The binding site on this AbrB/MazE/SpoVT family DNA-binding domain-containing protein from Nitrososphaerota poses a mixed chemical problem. It presents a strand edge with backbone groups open to hydrogen bonding, a patch of aromatic and proline rings, and charged side chains of both signs. The binder, a 66-residue miniprotein, has to accommodate all of these on one small surface. All structures and binding changes described here are computational predictions, not experimental observations.

Target sequence: MPKAVSVTKKIGKTFKQYGRVTIPQKMLKHSKRREVTVVLEDMRYVFEADKYGRIYLPPEIRQRVEDMQVIEVATSDGNVLVKFKRF

Starting binder sequence: QKYLAFEMYEDKNGKTKYYAYAEGKGRKVWLGAEKNGIIRYRIFEFKSKKEALKFYEEWVKRKKKQ

This is the structural model for those sequences.
């Protein structure tokens, strides 16, 4: 039974200004090509994390999640998923 | 302050949609390709906002010629 690993982060100034989400390196070490999938309700967006584990979301996506409070980063079957949540 | 730019193009076979997004405040351009319902983005960072916008504008010109 694979163990799900997740972390949560509050959406802060750095995300609002730059769209930056930092993915823990241990989550990335088993993903192919360091790919990260951002999952919104109706869309999936794939990014490649840089050597520091960072992805940067374009302003359009930032606007779609501007009312959210939390970023959830999780692993599932060798994939890294990013989701946004309200409290 | 900021400038948001967005363009979408579809190839002639209708299989791939292309997106470009430039942030006038930042030094980044996002180029996206949508295939099978998933948009894959590549990010380009430049030394200046001016270079980022120039790259974006050149990309748009190339897509309009297709």
């Amino acid at each position: 039974m694979p163990k799900a690993v997740s972390v949560t982060k509050k959406i802060g100034k750095t995300f609002k200004q730059y769209g930056r989400v930092t993915i823990p390196q241990k989550m990335l070490k088993h993903s192919k090509r360091r790919e990260v999938t951002v999952v919104l309700e109706d869309m999936r967006y794939v990014f490649e994390a840089d050597k520091y584990g960072r992805i940067y979301l374009p302003p359009e996506i930032r606007q779609r999640v501007e009312d959210m409070q939390v970023i959830e980063v999780a692993t599932s079957d060798g994939n890294v998923l990013v989701k946004f949540k309200r409290f | 302050q900021k400038y948001l730019a967005f363009e979408m193009y579809e190839d002639k076979n209708g299989k791939t949609k292309y997106y470009a997004y430039a942030e006038g405040k930042g030094r980044k351009v996002w180029l996206g390709a949508e295939k099978n319902g998933i948009i894959r983005y590549r990010i380009f960072e430049f030394k200046s906002k001016k270079e980022a916008l120039k790259f974006y504008e050149e990309w748009v010109k190339r897509k309009k010629k297709q």

In the starting design, the binder's fourth strand pairs with the target backbone at Arg44 and Val46, while binder Tyr21, Trp30 and Tyr41 gather around target Pro58. This design is the first baseline, and each round is compared with the baseline current at that point.

## Round 1: R40S

Against the target, the R40S form is predicted to perform far worse than the baseline. Binder Arg40, on the fourth strand, forms a salt bridge with target Glu35 and rests against target Val46. Serine loses the bridge and only grazes the valine, which suggests that both charge and reach matter here.

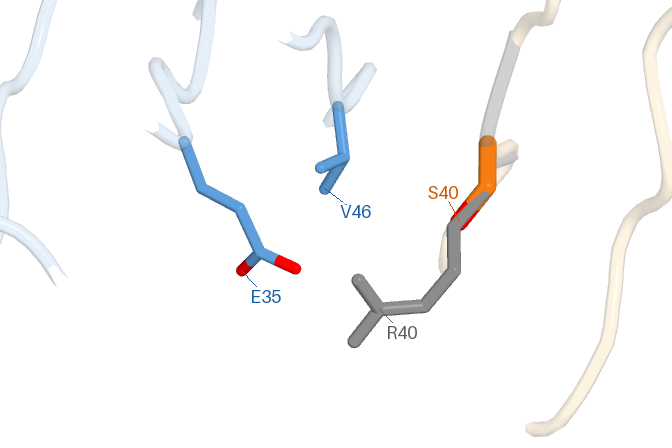
R40S beside target Glu35 and Val46, with the old side chain gray, the new one orange and target residues blue. The close-ups each come from a single predicted structure, whose polar contacts are dashed; the text counts only contacts that most of the models share.

## Round 2: K28M and R40Q

The modelled effect of K28M with R40Q on binding is detrimental. On the binder's third strand, Met28 lies against target Tyr56 as lysine did. Binder Gln40 keeps the contact with target Val46 but, being neutral, forms no salt bridge with Glu35. That loss is a plausible cause, although the substitutions are not separated.

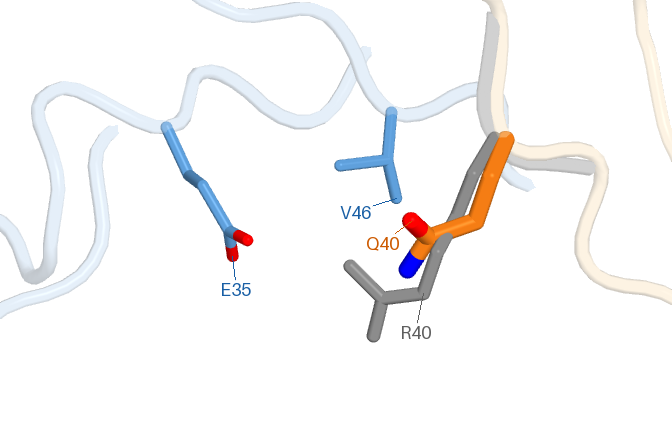
R40Q with target Glu35 and Val46.

## Round 3: K28M and G37N

According to the model, K28M with G37N likely enhances binding. Binder Met28 again meets target Tyr56. In the loop before the binder's fourth strand, Gly37 hardly reaches target Arg44, whereas Asn37 makes a backbone-to-backbone hydrogen bond with it and packs against target Met43. Binder Tyr41 loses contact with target Tyr45. Extended strand pairing may explain the gain, but neither substitution is tested alone. Both enter the baseline.

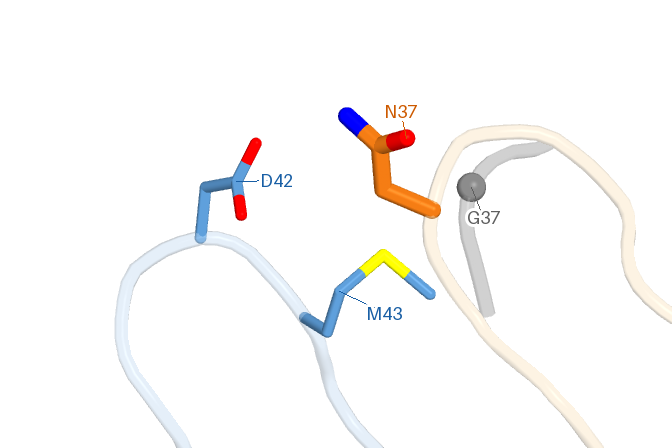
G37N with target Asp42 and Met43.

## Round 4: Y41K

The Y41K form is expected to bind far less well than the baseline. Binder Tyr41, on the fourth strand, bonds through its backbone to target Val46 and sets its ring against target Phe47 and Pro58. With lysine, the model finds no reliable bound arrangement. A flexible, charged chain is probably a poor replacement among these nonpolar rings.

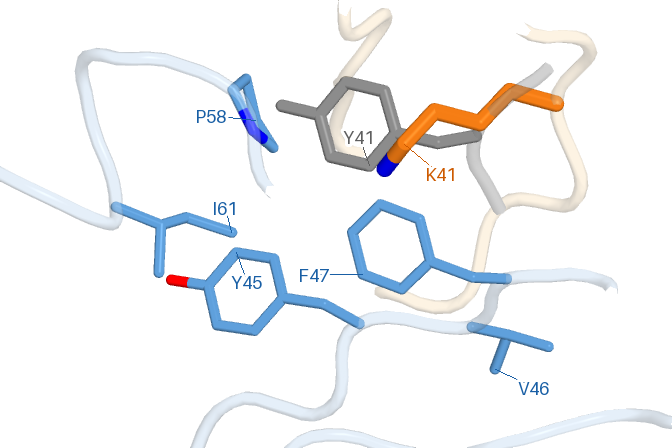
Y41K laid onto the baseline pose, with target Tyr45, Val46, Phe47, Pro58 and Ile61.

## Round 5: I39M

The predicted effect of I39M on binding is unfavorable. Binder Ile39 hydrogen-bonds to the backbone of target Arg44 and Val46 and packs against target Met43 and Tyr45. Methionine preserves everything except the Met43 contact. The compact, branched isoleucine may fit this surface better, and it also favors strand geometry.

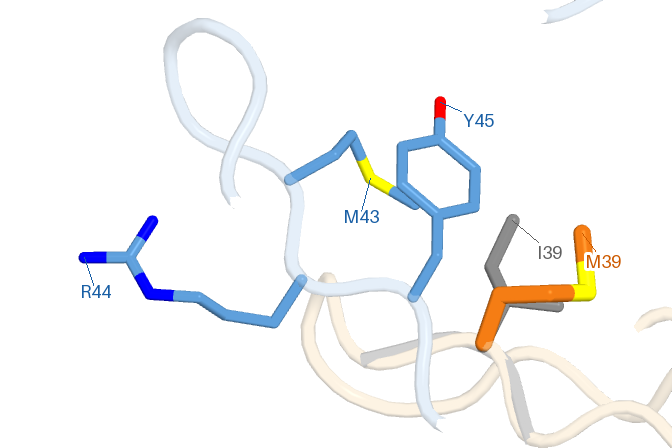
I39M with target Met43, Arg44 and Tyr45.

## Round 6: M28I and Y41A

From what the model says, M28I with Y41A likely diminishes binding greatly. In the baseline, binder Met28 contacts target Tyr56 and binder Tyr41 covers target Phe47 and Pro58. The variant cannot be placed with confidence. Removal of the ring is a reasonable suspect given round 4, though M28I may contribute.

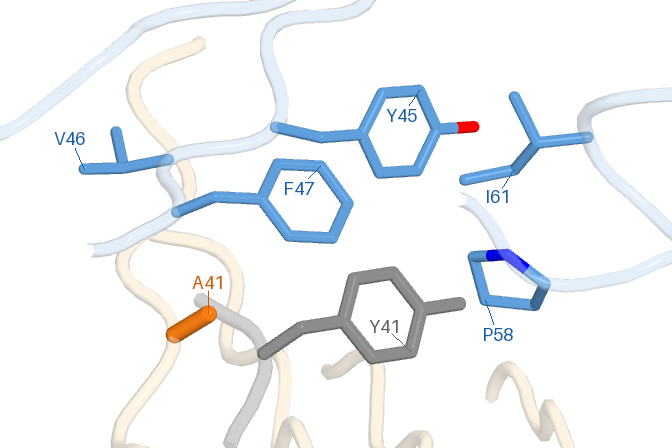
Y41A with target Tyr45, Val46, Phe47, Pro58 and Ile61.

## Round 7: I38D

Against the target, the I38D form is computed to fare far worse than the baseline. Binder Ile38, on the fourth strand, only brushes target Arg44 and Val46, yet aspartate leaves no dependable pose. Such light contacts do not explain the size of the loss. Isoleucine may instead support the binder's own strand, for which aspartate is poorly suited.

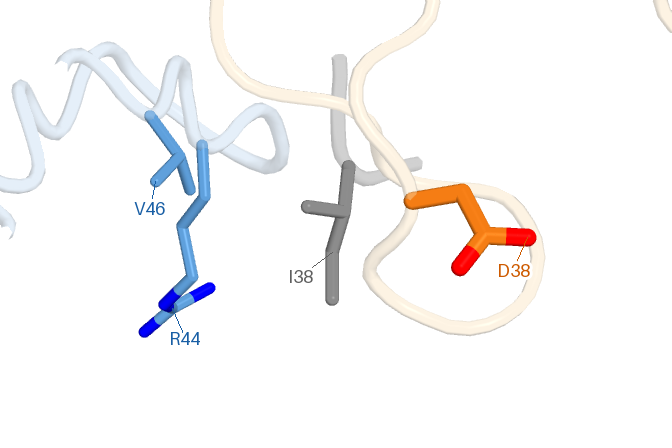
I38D laid onto the baseline pose, with target Arg44 and Val46.

## Round 8: Y41W

In the model, Y41W has a detrimental effect on binding. Binder Trp41 retains tyrosine's backbone bond to target Val46 and its packing against Phe47 and Pro58. It also reaches target Tyr45, and binder Tyr3 gains contact with target Glu60. These contacts do not account for the decline, but the larger ring may fit less comfortably.

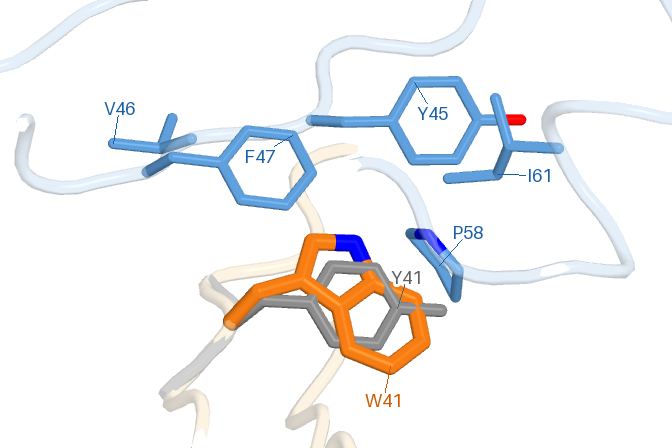
Y41W with target Tyr45, Val46, Phe47, Pro58 and Ile61.

## Round 9: W30T

The prediction is that W30T sharply diminishes binding. Binder Trp30, on the third strand, spans target Tyr56, Leu57, Pro58 and Pro59 and hydrogen-bonds to the Tyr56 backbone. Threonine retains only a glancing contact with Pro58, and the pose shifts. Binder Lys2 now meets target Gln17 and binder Tyr41 meets target Tyr45 and Ile61, while binder Tyr3 loses a hydrogen bond to target Gln63. The new contacts apparently cannot replace the indole's broad face and NH donor.

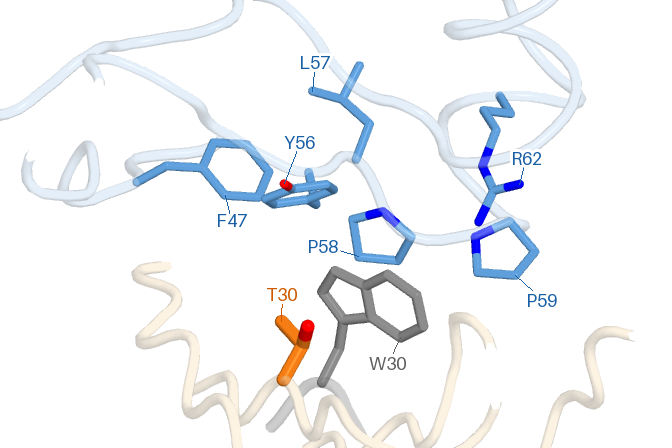
W30T with target Phe47, Tyr56, Leu57, Pro58, Pro59 and Arg62.

## Round 10: N37F

The N37F form is predicted to perform far below the baseline. Binder Asn37 contacts target Met43 and bonds to the backbone of target Arg44, but phenylalanine yields no credible complex. Glycine and asparagine both readily adopt turn conformations that are costly for other residues, so this loop may need that freedom.

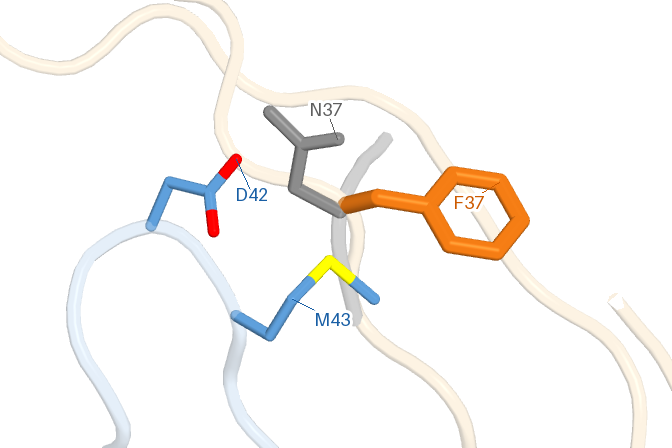
N37F with target Asp42 and Met43.

## Round 11: Y21L and E34K

The computed effect of Y21L with E34K on binding is strongly detrimental. Binder Tyr21, on the second strand, lies against target Pro58 and Glu60, and binder Glu34, on the third, against target Met43. The variant has no trustworthy pose. Loss of the ring, reversal of the charge, or both could be responsible.

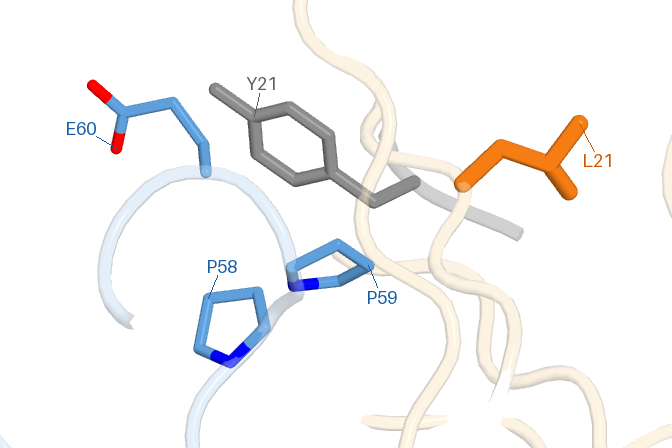
Y21L laid onto the baseline pose, with target Pro58, Pro59 and Glu60.

## Round 12: G26N

From what the model says, G26N likely enhances binding. Binder Gly26, in the loop between the second and third strands, has no persistent contact with the target. Asn26 hydrogen-bonds to the backbone of target Gln17 and packs against target Tyr18, and binder Tyr21 gains a hydrogen bond to target Glu60. Asparagine probably suits the loop while supplying an amide that widens the interface. G26N is carried into the baseline.

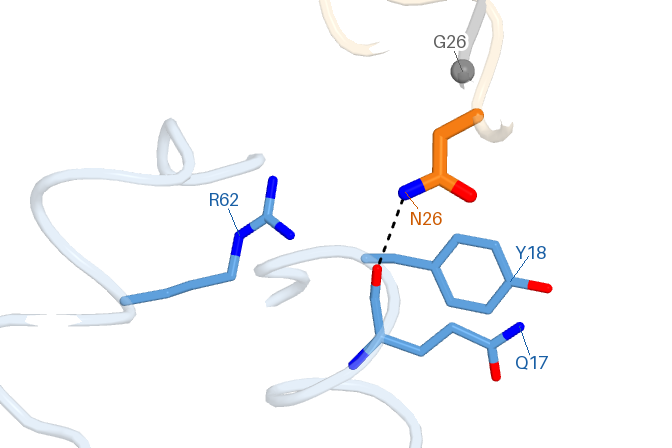
G26N with target Gln17, Tyr18 and Arg62.

## Round 13: Y21T

Against the target, the Y21T form is expected to perform far worse than the baseline. Binder Tyr21 now covers target Pro58, Pro59 and Glu60 and hydrogen-bonds to the glutamate. Threonine holds none of these contacts, and binder Tyr3 also loses its hold on target Pro59 and Gln63. Although threonine has a hydroxyl, it seems too short to stand in for tyrosine.

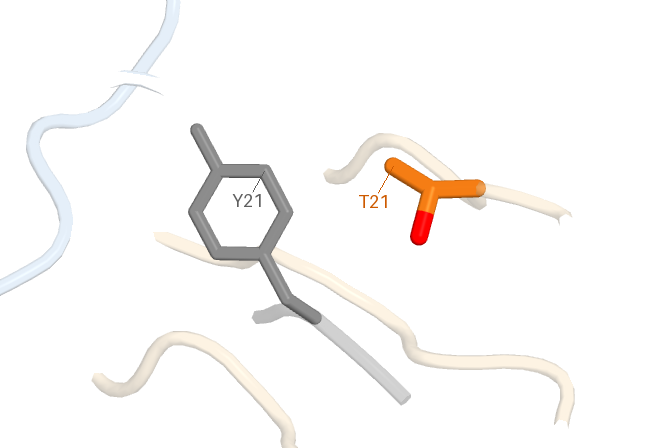
Y21T, with the baseline binder laid onto the new pose and no target residue near enough to draw.

## Round 14: A33I

The predicted effect of A33I on binding is neutral. Neither alanine nor isoleucine at this position on the binder's third strand engages the target consistently. The hydrogen bond from binder Tyr21 to target Glu60 disappears without evident cost, suggesting that the ring matters more than the hydroxyl. The baseline keeps Ala33.

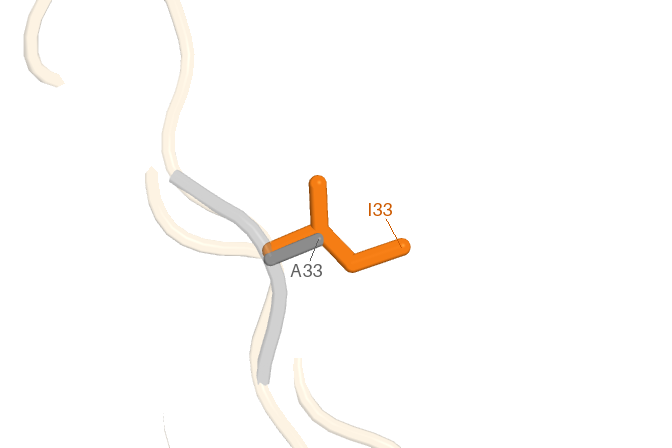
A33I, with no target residue near enough to draw.

## Round 15: E45K

According to the model, E45K likely has little or no effect on binding. Binder Glu45, on the fourth strand, makes no lasting target contact, whereas lysine packs against target Tyr56 and hydrogen-bonds to it. The cost of ordering a flexible side chain may offset these interactions. The substitution is not retained.

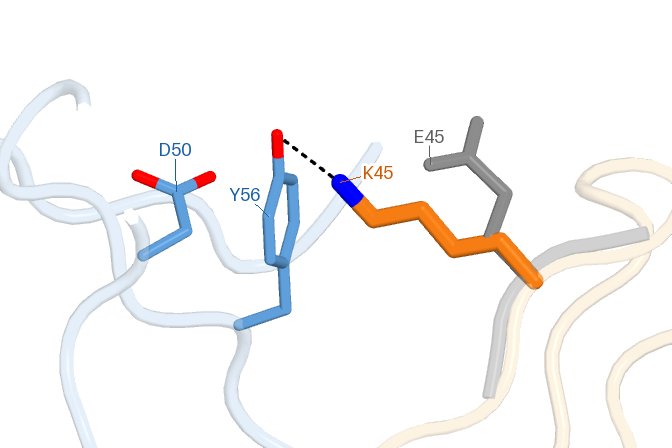
E45K with target Asp50 and Tyr56.

## Round 16: I38E

The I38E form is modelled as binding far less well than the baseline. Binder Ile38 here packs against target Arg44. Glutamate could in principle pair with that arginine, but no convincing pose emerges. Together with round 7, this suggests that a nearby positive charge does not compensate for losing the nonpolar, branched residue.

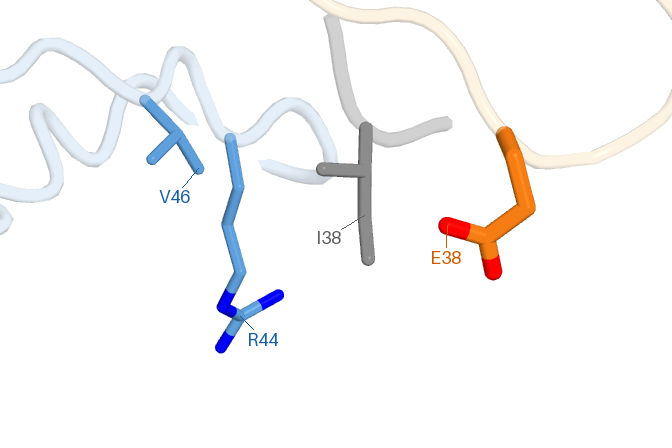
I38E laid onto the baseline pose, with target Arg44 and Val46.

## Round 17: M28W and I39A

The expected effect of M28W with I39A on binding is unfavorable. Binder Trp28 keeps contact with target Tyr56 and adds Tyr18. Binder Ala39 maintains the strand pairing and the contact with target Tyr45 but loses Met43. Elsewhere, binder Leu4 gains target Pro59 and binder Tyr41 gains target Ile61, while binder Tyr3 releases target Pro59 and Gln63. The Met43 loss echoes round 5, though neither substitution can be singled out.

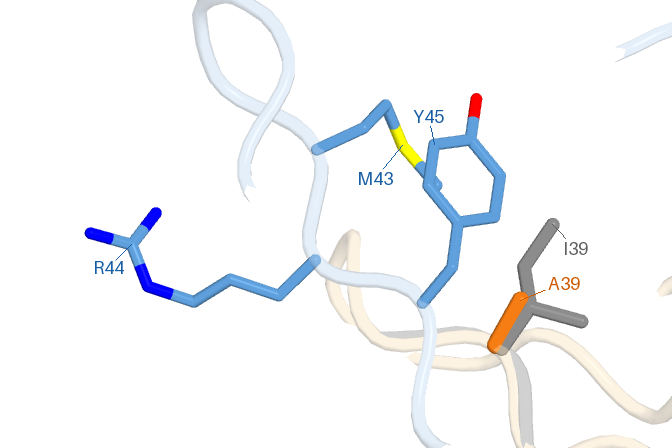
I39A with target Met43, Arg44 and Tyr45.

## Round 18: Y21L and N37Y

The model indicates that Y21L with N37Y likely diminishes binding severely. These substitutions replace binder Tyr21, which covers target Pro58 to Glu60, and binder Asn37, which adjoins target Met43 and Arg44. The binder's placement becomes uncertain. Either change could suffice, since earlier rounds disfavor both removing the ring at position 21 and adding one at position 37.

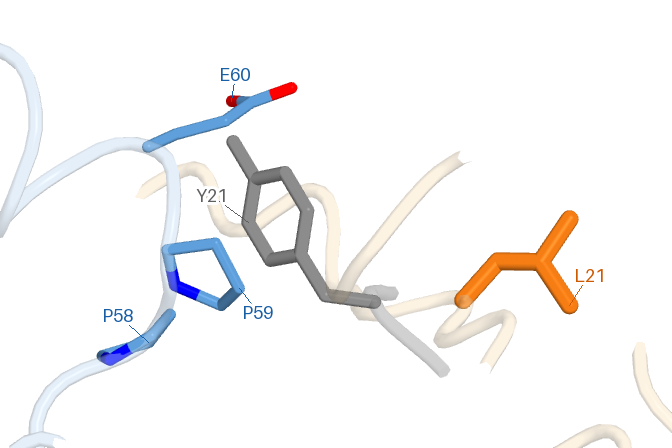
Y21L with target Pro58, Pro59 and Glu60.

## Round 19: N26D and I39T

Against the target, the N26D and I39T form is predicted to perform worse than the baseline. Binder Asp26 exchanges asparagine's contacts with target Gln17 and Tyr18 for a salt bridge with target Arg62. Binder Thr39 keeps the strand pairing and target Tyr45 but loses Met43, despite being branched like isoleucine. Binder Tyr3 also loses target Gln63. The new salt bridge apparently does not offset these losses, whose separate costs are unresolved.

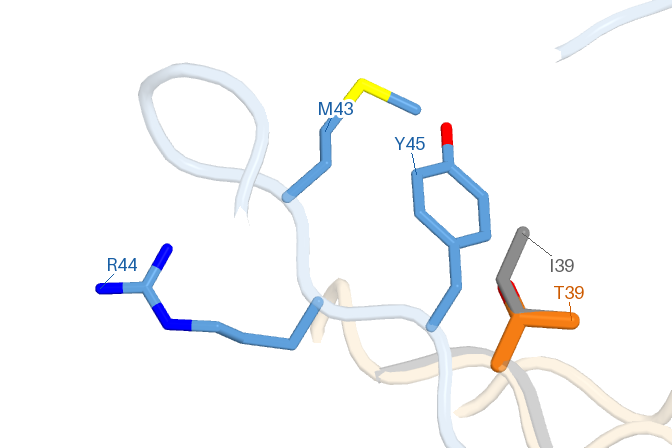
I39T with target Met43, Arg44 and Tyr45.

## Final design and requirements of the site

The best design overall is the baseline from round 12, carrying G26N, K28M and G37N. It is predicted to bind far better than the starting design, and its interface is modelled with confidence.

Final binder sequence: QKYLAFEMYEDKNGKTKYYAYAEGKNRMVWLGAEKNNIIRYRIFEFKSKKEALKFYEEWVKRKKKQ

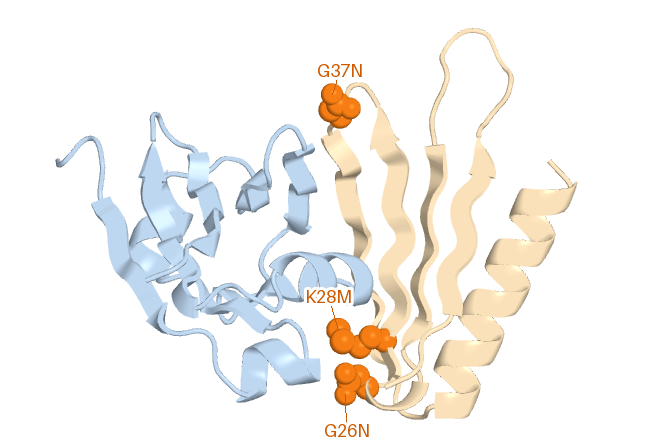
The final complex, with the target pale blue, the binder pale orange and side chains that differ from the start shown as orange spheres.

The predictions favor a binder that pairs its backbone with target Arg44 and Val46 and surrounds the target's Tyr56 to Glu60 segment with aromatic rings. Binder Tyr21, Trp30 and Tyr41 supply those rings, with tyrosine preferred to tryptophan at position 41. Along the binder's pairing strand, the model favors isoleucine at 38, isoleucine at 39 to reach target Met43, and arginine at 40 to bridge to target Glu35.

In the binder's loops, asparagine is favored at 26, facing target Gln17 and Tyr18. It also appears at 37, although its benefit there is not separated from that of Met28 against target Tyr56. Binder Tyr3 against target Pro59 and Gln63, binder Glu23 against target Arg62, and binder Ile43 against target Phe47 and Tyr56 complete the interface but are not varied. Binder positions 33 and 45 tolerate the substitutions tried.

The predictions argue against shrinking or removing the binder's central rings, placing an acid at 38 or an aromatic residue at 37, and giving up the positive charge at 40.